# Fitting an antibody to the helices and strands of HxsD

The site on HxsD, a His-Xaa-Ser system protein from Verrucomicrobiota, mixes charged and greasy side chains across helices and strands. A binder has to cover the hydrophobic patches without stripping water from polar groups and leaving them unpartnered. Here we compare variants of an antibody Fv facing that problem.

Target: MLSKFSIDYIVQPQHNVRVFTHYTDDPVEVEDFLMHLLVSRTRIVAIRHDSVALTGHQFDKLLKNAAERIASTLLRESLSLDAELVKLRFGFAA

Starting Fv: VH: QVQLVQSGAEVKKPGASVKVSCKAFGYTFLFYSIHWVRQAPGQGLEWVGWISPLLGLTRYAQKFQGRVTMTRDTSISTAYMELSRLRSDDTAVYYCARNLGPGMPIIASWGQGTMVTVSS VL: DIQMTQSPSSVSASVGDRVTIACQASQYISDNLNWYQQRPGKAPQLLIYAADELESGVPSRFSGSGSGTDFTLTINSLQPEDFATYYCQQNFGEPFTFGGGTKLEIK

Co-folded model of the target and the binder:
């Protein structure tokens, strides 16, 4: 049985803006969608796994992974480095 | 005004590949994802996938996984969709379309469509 | 995949009529439901997003309602330019699937 994830977010958070939800049963898509949200300057409200909100380490790990993938991509392009060199030079996980 | 201009019609044989382009005007290309949607003659709409221009990050409908590649060239504000190993049921109009707003996966602005015909 | 079922598949109505088109999702999608109009030979155009939000420039005779799995597009006081095919689409989960369409024919 595939695990279900949902991500609640607010686009352009001003005041009382509408909360949108994205669903996936693919763990890889969770990080990909978080990367889309982070580069779009959205507010991440909650991440749920099987309807239970992720907290602490689980929440932080997903966001850290997404943020590192963004940084790695931008550094590779800006410095003309390969992915392995960026990971070693800047201490990013694989 | 937001405008997406697509490349011209293509006629291909089964087994070939096609690459459709989508040039964006009137907005900051990097901030809005581009979706690709197709429509077979007389049929409904089918979502193919989307790409984030800033990162080149792509997601494809499972049906097309392994046959479709979406890319972009940010220097000319252009997105591309390449579909390989074509077969007759790939005959369709292929649309590119932009998100309504940054981070809003709601398809809003559409290109004019590109007819791809696959025939022997 | 989340399947979207539209009904009816076609409808004939007169100018001035009220028309209602239904869309049902195969699972819960909250309010992540969009409506598109496609005139013959043209690209689709967004009418309504988030189930009930009118896109800029869309006439107020169009309205959307629903949440969860059951959604409705309503056209009040049908006009000749409303002859088109209407599609619902969910953007709750990938693939972002469309309904089969409803062809609106003006008598």
């Amino acid at each position: 049985m595939l695990s279900k994830f949902s991500i609640d977010y607010i686009v352009q958070p001003q005041h009382n803006v509408r909360v949108f939800t994205h669903y996936t049963d693919d763990p890889v898509e969770v990080e990909d969608f978080l990367m889309h949200l982070l580069v779009s300057r959205t507010r991440i409200v909650a991440i749920r796994h099987d309807s239970v909100a992720l907290t602490g380490h689980q929440f932080d790990k997903l966001l850290k992974n997404a943020a590192e993938r963004i940084a790695s991509t931008l550094l590779r392009e800006s410095l003309s480095l390969d992915a392995e060199l960026v990971k070693l030079r800047f201490g990013f996980a694989a | 005004q937001v405008q997406l201009v697509q490349s011209g019609a293509e006629v291909k044989k089964p087994g070939a590949s096609v690459k459709v382009s989508c040039k964006a005007f009137g907005y900051t290309f990097l901030f809005y994802s581009i979706h690709w949607v197709r429509q077979a003659p007389g049929q409904g709409l089918e979502w193919v996938g989307w790409i984030s221009p800033l990162l080149g990050l792509t997601r494809y409908a499972q049906k097309f996984q392994g046959r479709v590649t979406m890319t972009r060239d940010t220097s000319i504000s252009t997105a591309y969709m390449e579909l390989s190993r074509l077969r007759s049921d790939d005959t369709a109009v292929y649309y590119c379309a932009r998100n309504l707003g940054p981070g809003m996966p709601i398809i809003a602005s559409w290109g004019q469509g590109t007819m791809v015909t696959v025939s022997s | 995949d989340i399947q979207m079922t539209q009904s009816p598949s076609s409808v004939s109505a007169s100018v001035g009529d009220r028309v209602t088109i239904a869309c049902q999702a195969s699972q819960y999608i909250s309010d992540n439901l969009n409506w598109y109009q496609q005139r013959p030979g043209k690209a689709p155009q967004l009418l309504i997003y988030a189930a009930d939000e009118l896109e800029s420039g869309v006439p107020s005779r169009f309205s959307g309602s629903g949440s969860g799995t059951d959604f409705t597009l309503t056209i009040n006081s049908l006009q000749p330019e409303d002859f088109a095919t209407y599609y619902c689409q969910q953007n709750f989960g990938e693939p972002f699937t469309f309904g089969g369409g409803t062809k609106l024919e003006i008598k």

Every structure and outcome below is a computed prediction, untested by experiment. Numbering runs sequentially along each chain. Binder residues carry a VH or VL prefix, and unprefixed residues are the target's. Each mutant is built on, and compared with, the best design so far: the incumbent.

## VH L57->Y

Does VH L57->Y help or harm binding? It harms predicted binding badly. This CDR-H2 leucine rests against helix residues D32, M35 and H36. With tyrosine, no reliable pose emerges, perhaps because the ring is too large for the loop as it sits here.

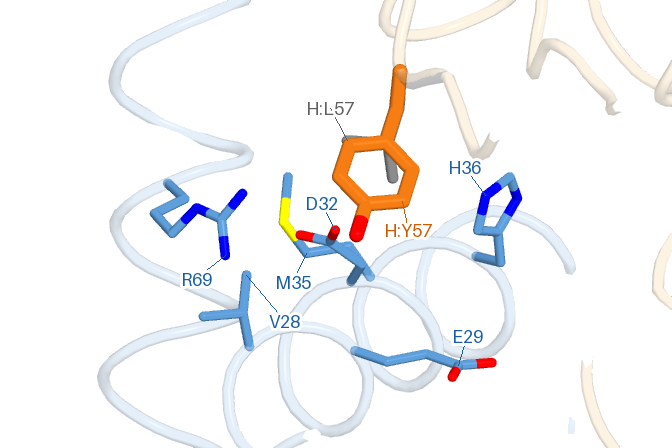
VH L57->Y near V28, E29, D32 and H36, with the old side chain gray, the new one orange and target residues blue. These views use one predicted model apiece and draw its polar contacts as dashes; the text follows the consensus of the predictions, so the two can differ.

## VL N32->K

Which binds more tightly, the VL N32->K mutant or the incumbent? The incumbent, by a wide predicted margin. The CDR-L1 asparagine hydrogen-bonds to the T21 backbone. Lysine is longer and charged, but its complex is too uncertain to show what goes wrong.

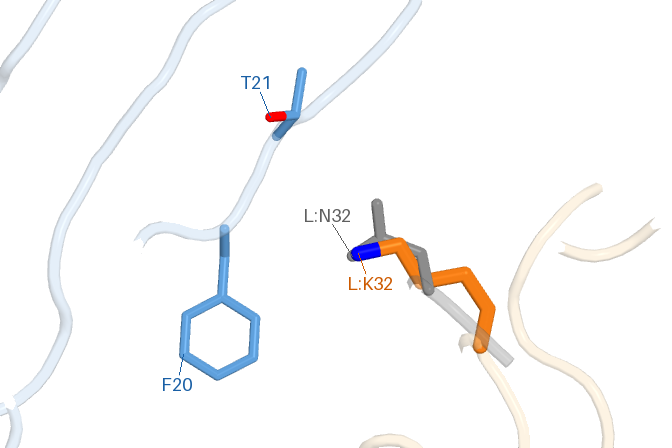
VL N32->K beside F20 and T21.

## VH W50->T / VL A50->Y / VL F92->Y

Should we expect these edits to change binding? Yes, and the predicted change is much for the worse. In the incumbent, VH W50 covers F33 and H36, the VL A50 backbone bonds to R18, and VL F92 lies against T21 and Y23. The mutant cannot be placed reliably, and no single edit can be blamed.

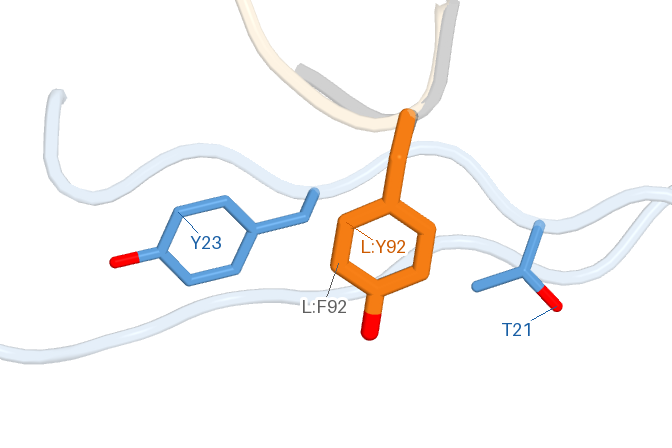
VL F92->Y beside T21 and Y23.

## VH L55->S

True or false: VH L55->S strengthens binding? True, predicted binding improves greatly, and this mutant becomes the incumbent. The CDR-H2 leucine touches M35, V39 and I70. Serine keeps M35, hydrogen-bonds to D32 and gains a backbone hydrogen bond with R69.

The pose shifts too: VH F31 picks up H36 and V39, while VH W50 moves from F33 and H36 to E29. A small hydroxyl suits a neighboring carboxylate, and shedding bulk probably lets the loop settle differently on the helix.

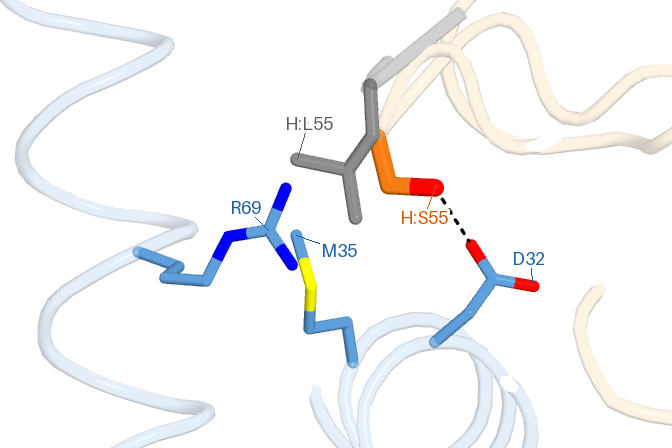
VH L55->S among D32, M35 and R69.

## VH S55->M / VH P105->D / VL A50->W

Does this mutant hold on as well as the incumbent? No, its predicted grip is far weaker, with no dependable pose. Methionine removes the hydroxyl that meets D32, aspartate puts charge where proline touches H22 and F33, and tryptophan adds bulk beside F20. Any of these could contribute.

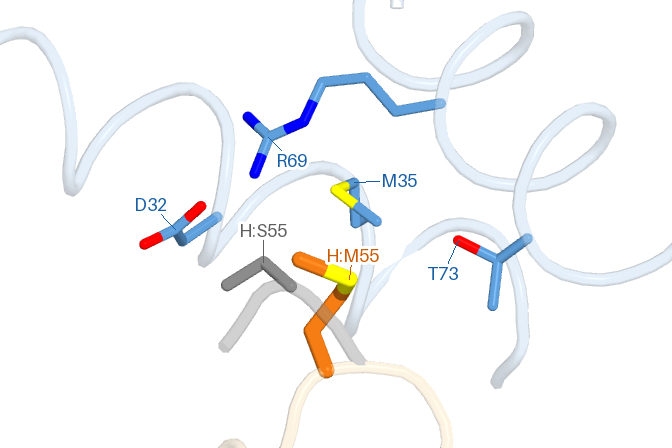
VH S55->M near D32, M35, R69 and T73.

## VH L54->Q / VH P102->Q / VL E94->R

Is binding increased, decreased or unchanged by these edits? Sharply decreased, in the prediction. VH L54 lies across M35, H36 and V39, and VH P102 meets H36 and S40. Arginine might relieve the repulsion between VL E94 and E29, but without a trustworthy pose we cannot separate that from the glutamines' effects.

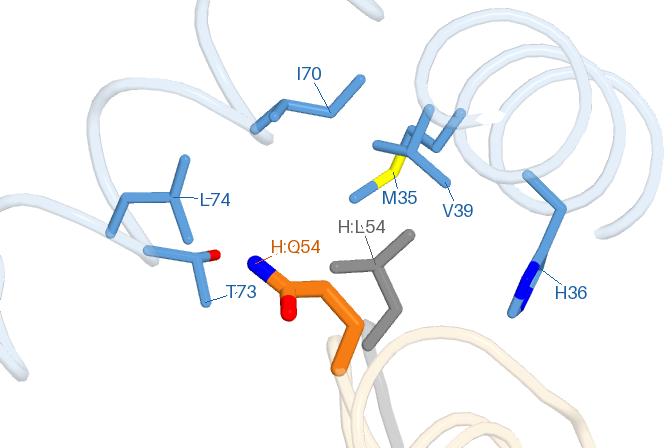
VH L54->Q near M35, H36 and V39.

## VH G103->E / VL N32->K

Does this pair help or harm? It does severe harm to modelled binding. The backbone of VH G103 hydrogen-bonds to Y9, and VL N32 bonds to the T21 backbone. Both edits bring long, charged side chains to the strands, but their placement is unresolved.

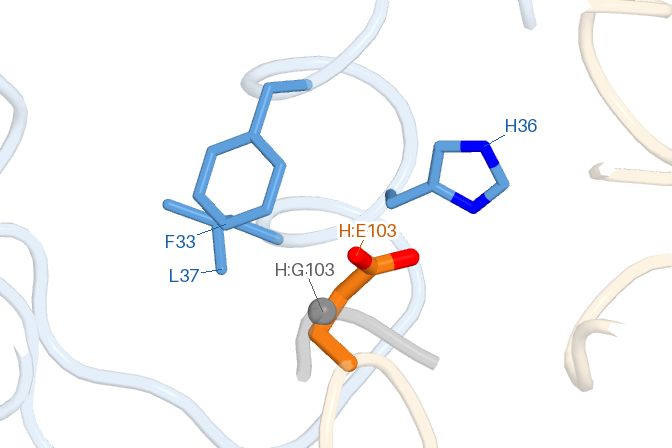
VH G103->E near F33, H36 and L37.

## VH M104->L / VL N32->K

Which binds more tightly, this double mutant or the incumbent? The mutant is predicted to, so both edits carry forward. In CDR-H3, leucine keeps methionine's hydrophobic contacts with V11 and F20. Lysine preserves the bond to the T21 backbone and adds packing against Y23.

Both earlier mutants with this lysine fare badly, so its effect seems to depend on its surroundings. Neither edit is isolated here, and the gain belongs to the pair.

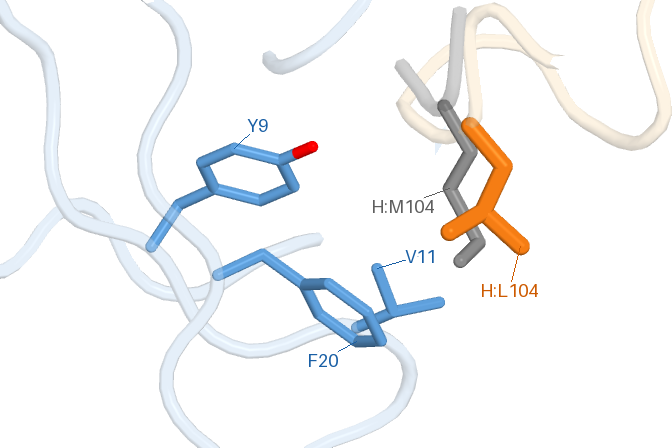
VH M104->L beside Y9, V11 and F20.

## VH G103->E

Should VH G103->E alone leave binding intact or change it? Predicted binding changes for the worse. Glutamate retains the backbone bond to Y9 and adds packing against Y9, V11, S40 and T42, while VH P102 loses its packing on H36. Partly burying a charge may cost more than the added contact repays.

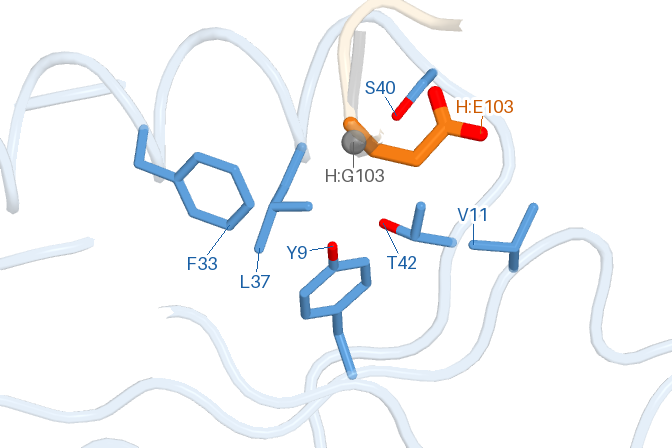
VH G103->E among Y9, V11, S40 and T42.

## VH S52->N

True or false: VH S52->N strengthens binding? False, computed binding is much weaker. This CDR-H2 serine hydrogen-bonds to D32. Asparagine can also donate hydrogen bonds, yet yields no convincing pose, which suggests that space or geometry is restrictive here.

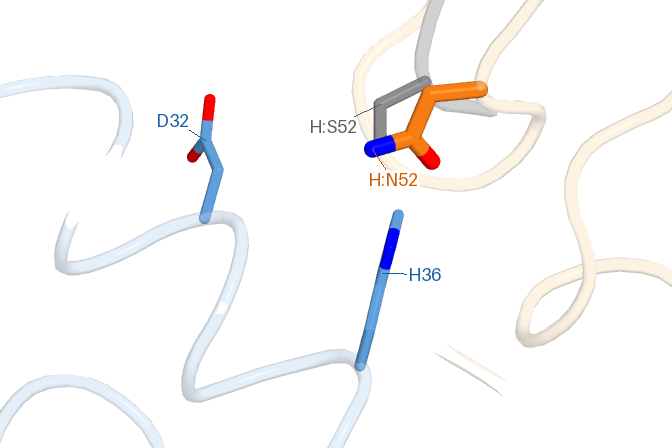
VH S52->N beside D32 and H36.

## VH L57->Y / VH G103->E / VL F96->W

Does this mutant hold on as well as the incumbent? Yes, and it is predicted to hold better, so all three edits stay. Tyrosine keeps leucine's contacts with V28, E29 and D32, and adds hydrogen bonds to D26 and E29. Glutamate keeps the backbone bond to Y9 and leans on Y9 and S40. Neither ring at VL 96 contacts the target consistently.

Tyrosine's hydroxyl suits this acidic patch, and the shift accompanying VH L55->S may give it room it lacks in the starting design. Still, each VH edit loses when tried alone, so only the combination earns credit.

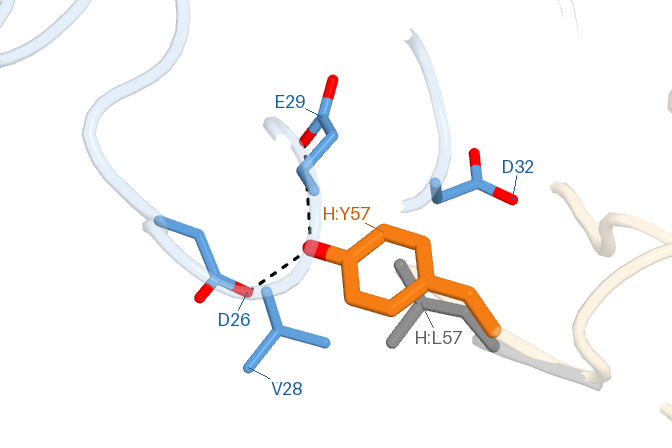
VH L57->Y beside D26, V28, E29 and D32.

## VH L104->K

Does VH L104->K increase binding, decrease it or leave it unchanged? Predicted binding decreases steeply, and the pose becomes uncertain. Leucine sits against F20, as methionine does before it. That aromatic surface probably offers too little compensation for taking a lysine out of water.

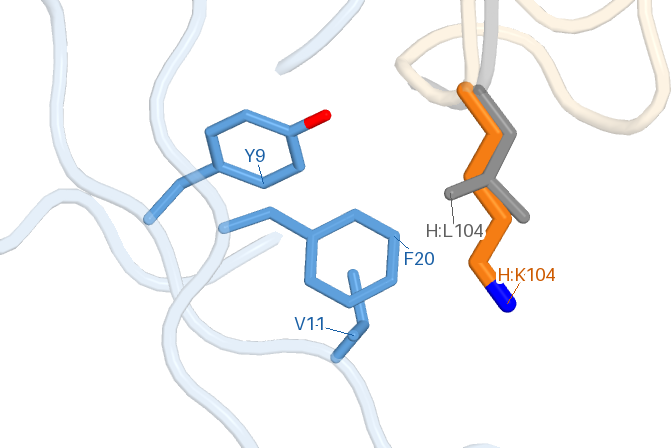
VH L104->K near Y9, V11 and F20.

## VL Y49->V / VL F92->W

Do these edits help or harm? They harm predicted binding greatly. Framework residue VL Y49 touches F20, and VL F92 in CDR-L3 touches M1 and Y23. Valine may fall short and tryptophan may crowd its neighbors, but there is no reliable structure to tell us.

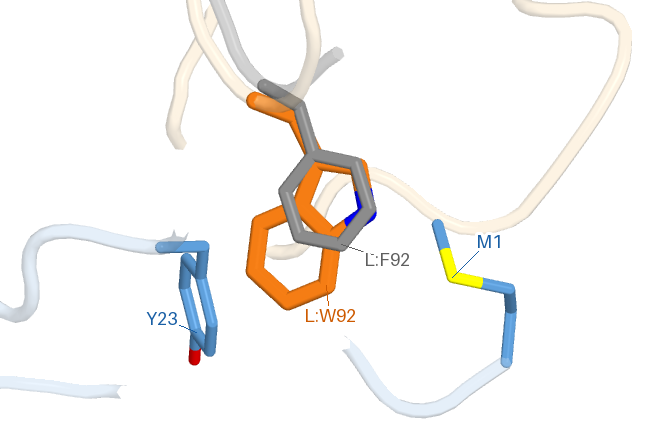
VL F92->W beside M1 and Y23.

## VH S55->F / VH Y57->I / VL W96->F

Which binds more tightly, this triple mutant or the incumbent? The prediction strongly favors the incumbent and leaves the mutant's pose unsettled. The VH edits remove the hydroxyls that bond to D32, D26 and E29, a plausible cost. The VL reversion, at a position without steady target contact, is not tested separately.

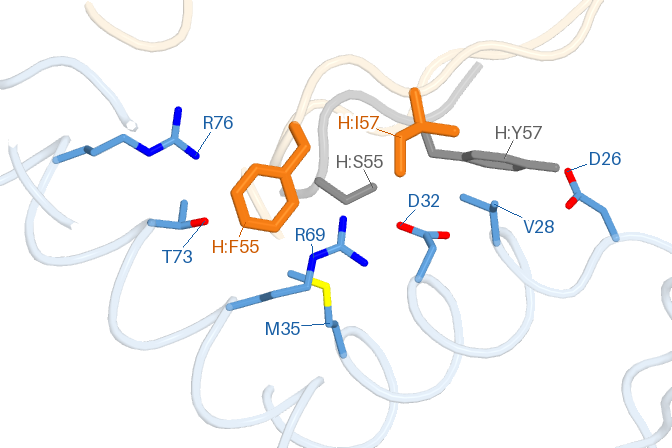
VH S55->F / VH Y57->I near D26, V28, D32 and M35.

## VH L100->S / VH P102->N / VH E103->N

Should we expect these CDR-H3 edits to leave binding intact? No, modelled binding becomes far worse. VH N102 only grazes S40 and T42, where proline packs against S40, and VH N103 trades glutamate's Y9 and S40 contacts for V11. Neither residue at VH 100 steadily touches the target.

The pose shifts, pulling VH L104 off F20 and VH P105 off F33 and breaking the salt bridge from VH R59 to D26. A change in loop shape may be spreading across the interface.

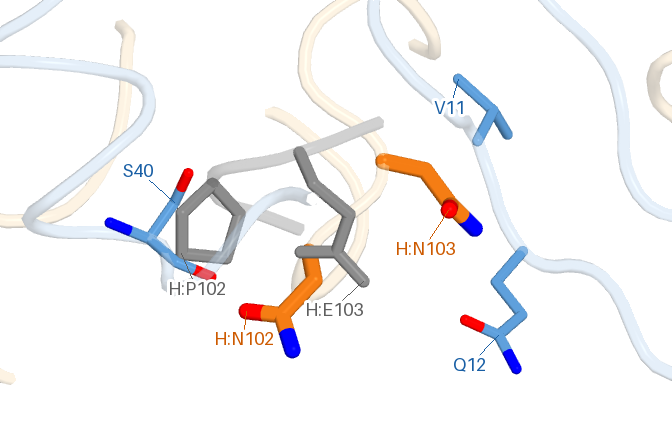
VH P102->N / VH E103->N near V11, Q12 and S40.

## VH S55->H

True or false: VH S55->H strengthens binding? False, predicted binding falls sharply, with no credible pose. Serine fits against D32 and M35 while bonding to D32. Histidine is also polar, so size is the likelier problem, consistent with the poorer designs carrying leucine, methionine or phenylalanine here.

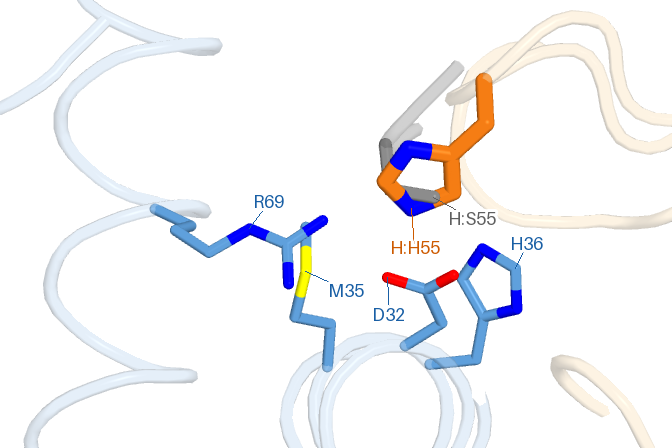
VH S55->H among D32, M35, H36 and R69.

## VL A50->Y

Does the VL A50->Y mutant hold on as well as the incumbent? No, it is expected to hold less well. Tyrosine still touches F20 but loses alanine's backbone bond to R18. Nearby, VL Y49 leaves F20 and VL E53 leaves P13, suggesting that the ring nudges CDR-L2 out of place.

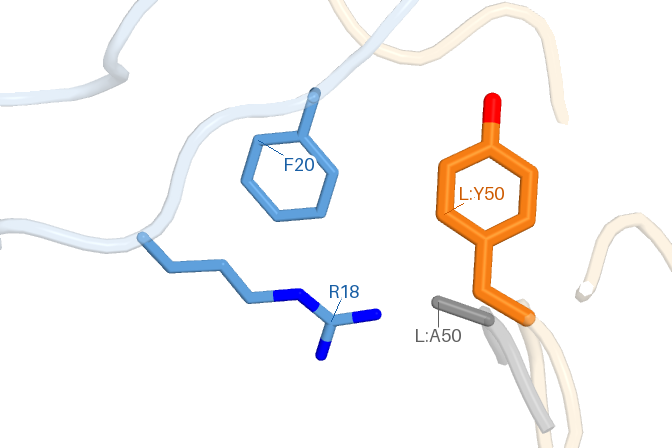
VL A50->Y beside R18 and F20.

## VH L54->H / VL Y49->I / VL F92->M

Is binding increased, decreased or unchanged in this mutant? Greatly decreased, by prediction. Histidine brings polarity to the leucine site against M35, H36 and V39, while the VL edits remove rings that touch F20, M1 and Y23. The complex is too uncertain to apportion the loss.

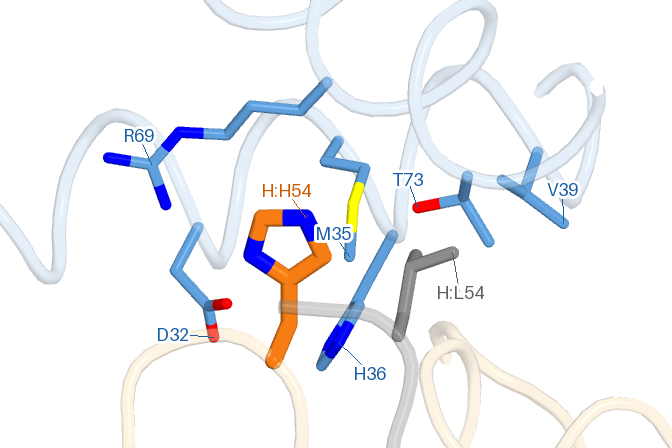
VH L54->H near M35, H36 and V39.

## What HxsD wants from a binder

The best design carries VH L55->S / VH L57->Y / VH G103->E / VH M104->L / VL N32->K / VL F96->W. It has a confidently modelled interface and is predicted to bind far better than the start.

Final Fv: VH: QVQLVQSGAEVKKPGASVKVSCKAFGYTFLFYSIHWVRQAPGQGLEWVGWISPLSGYTRYAQKFQGRVTMTRDTSISTAYMELSRLRSDDTAVYYCARNLGPELPIIASWGQGTMVTVSS VL: DIQMTQSPSSVSASVGDRVTIACQASQYISDKLNWYQQRPGKAPQLLIYAADELESGVPSRFSGSGSGTDFTLTINSLQPEDFATYYCQQNFGEPWTFGGGTKLEIK

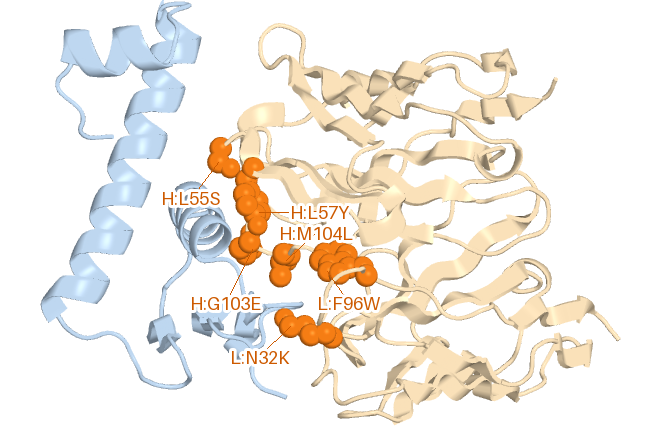
The final complex, with HxsD pale blue, the Fv pale orange and side chains that differ from the start as orange spheres.

Along the acidic stretch from D26 to D32, the predictions favor hydroxyls: small serines at VH 52 and 55 for D32 and, with its companion edits, tyrosine at VH 57 for D26 and E29. VH R59 adds a salt bridge to D26, while VH L54 covers the greasier M35 and V39.

On the strands, they favor leucine at VH 104 and a small alanine at VL 50 against F20. The best design also keeps aromatic rings at VL 49 and 92, a hydrogen-bond donor at VL 32 for the T21 backbone, and acidic VL D31, VL D52 and VL E53 around R18.

They disfavor larger side chains at VH 52, VH 55 and VL 50, lysine at VH 104, and the joint polar replacement of VH 100, 102 and 103. VH Y57, VH E103 and VL K32 are favored only in combination, so each is best judged in the design that will carry it.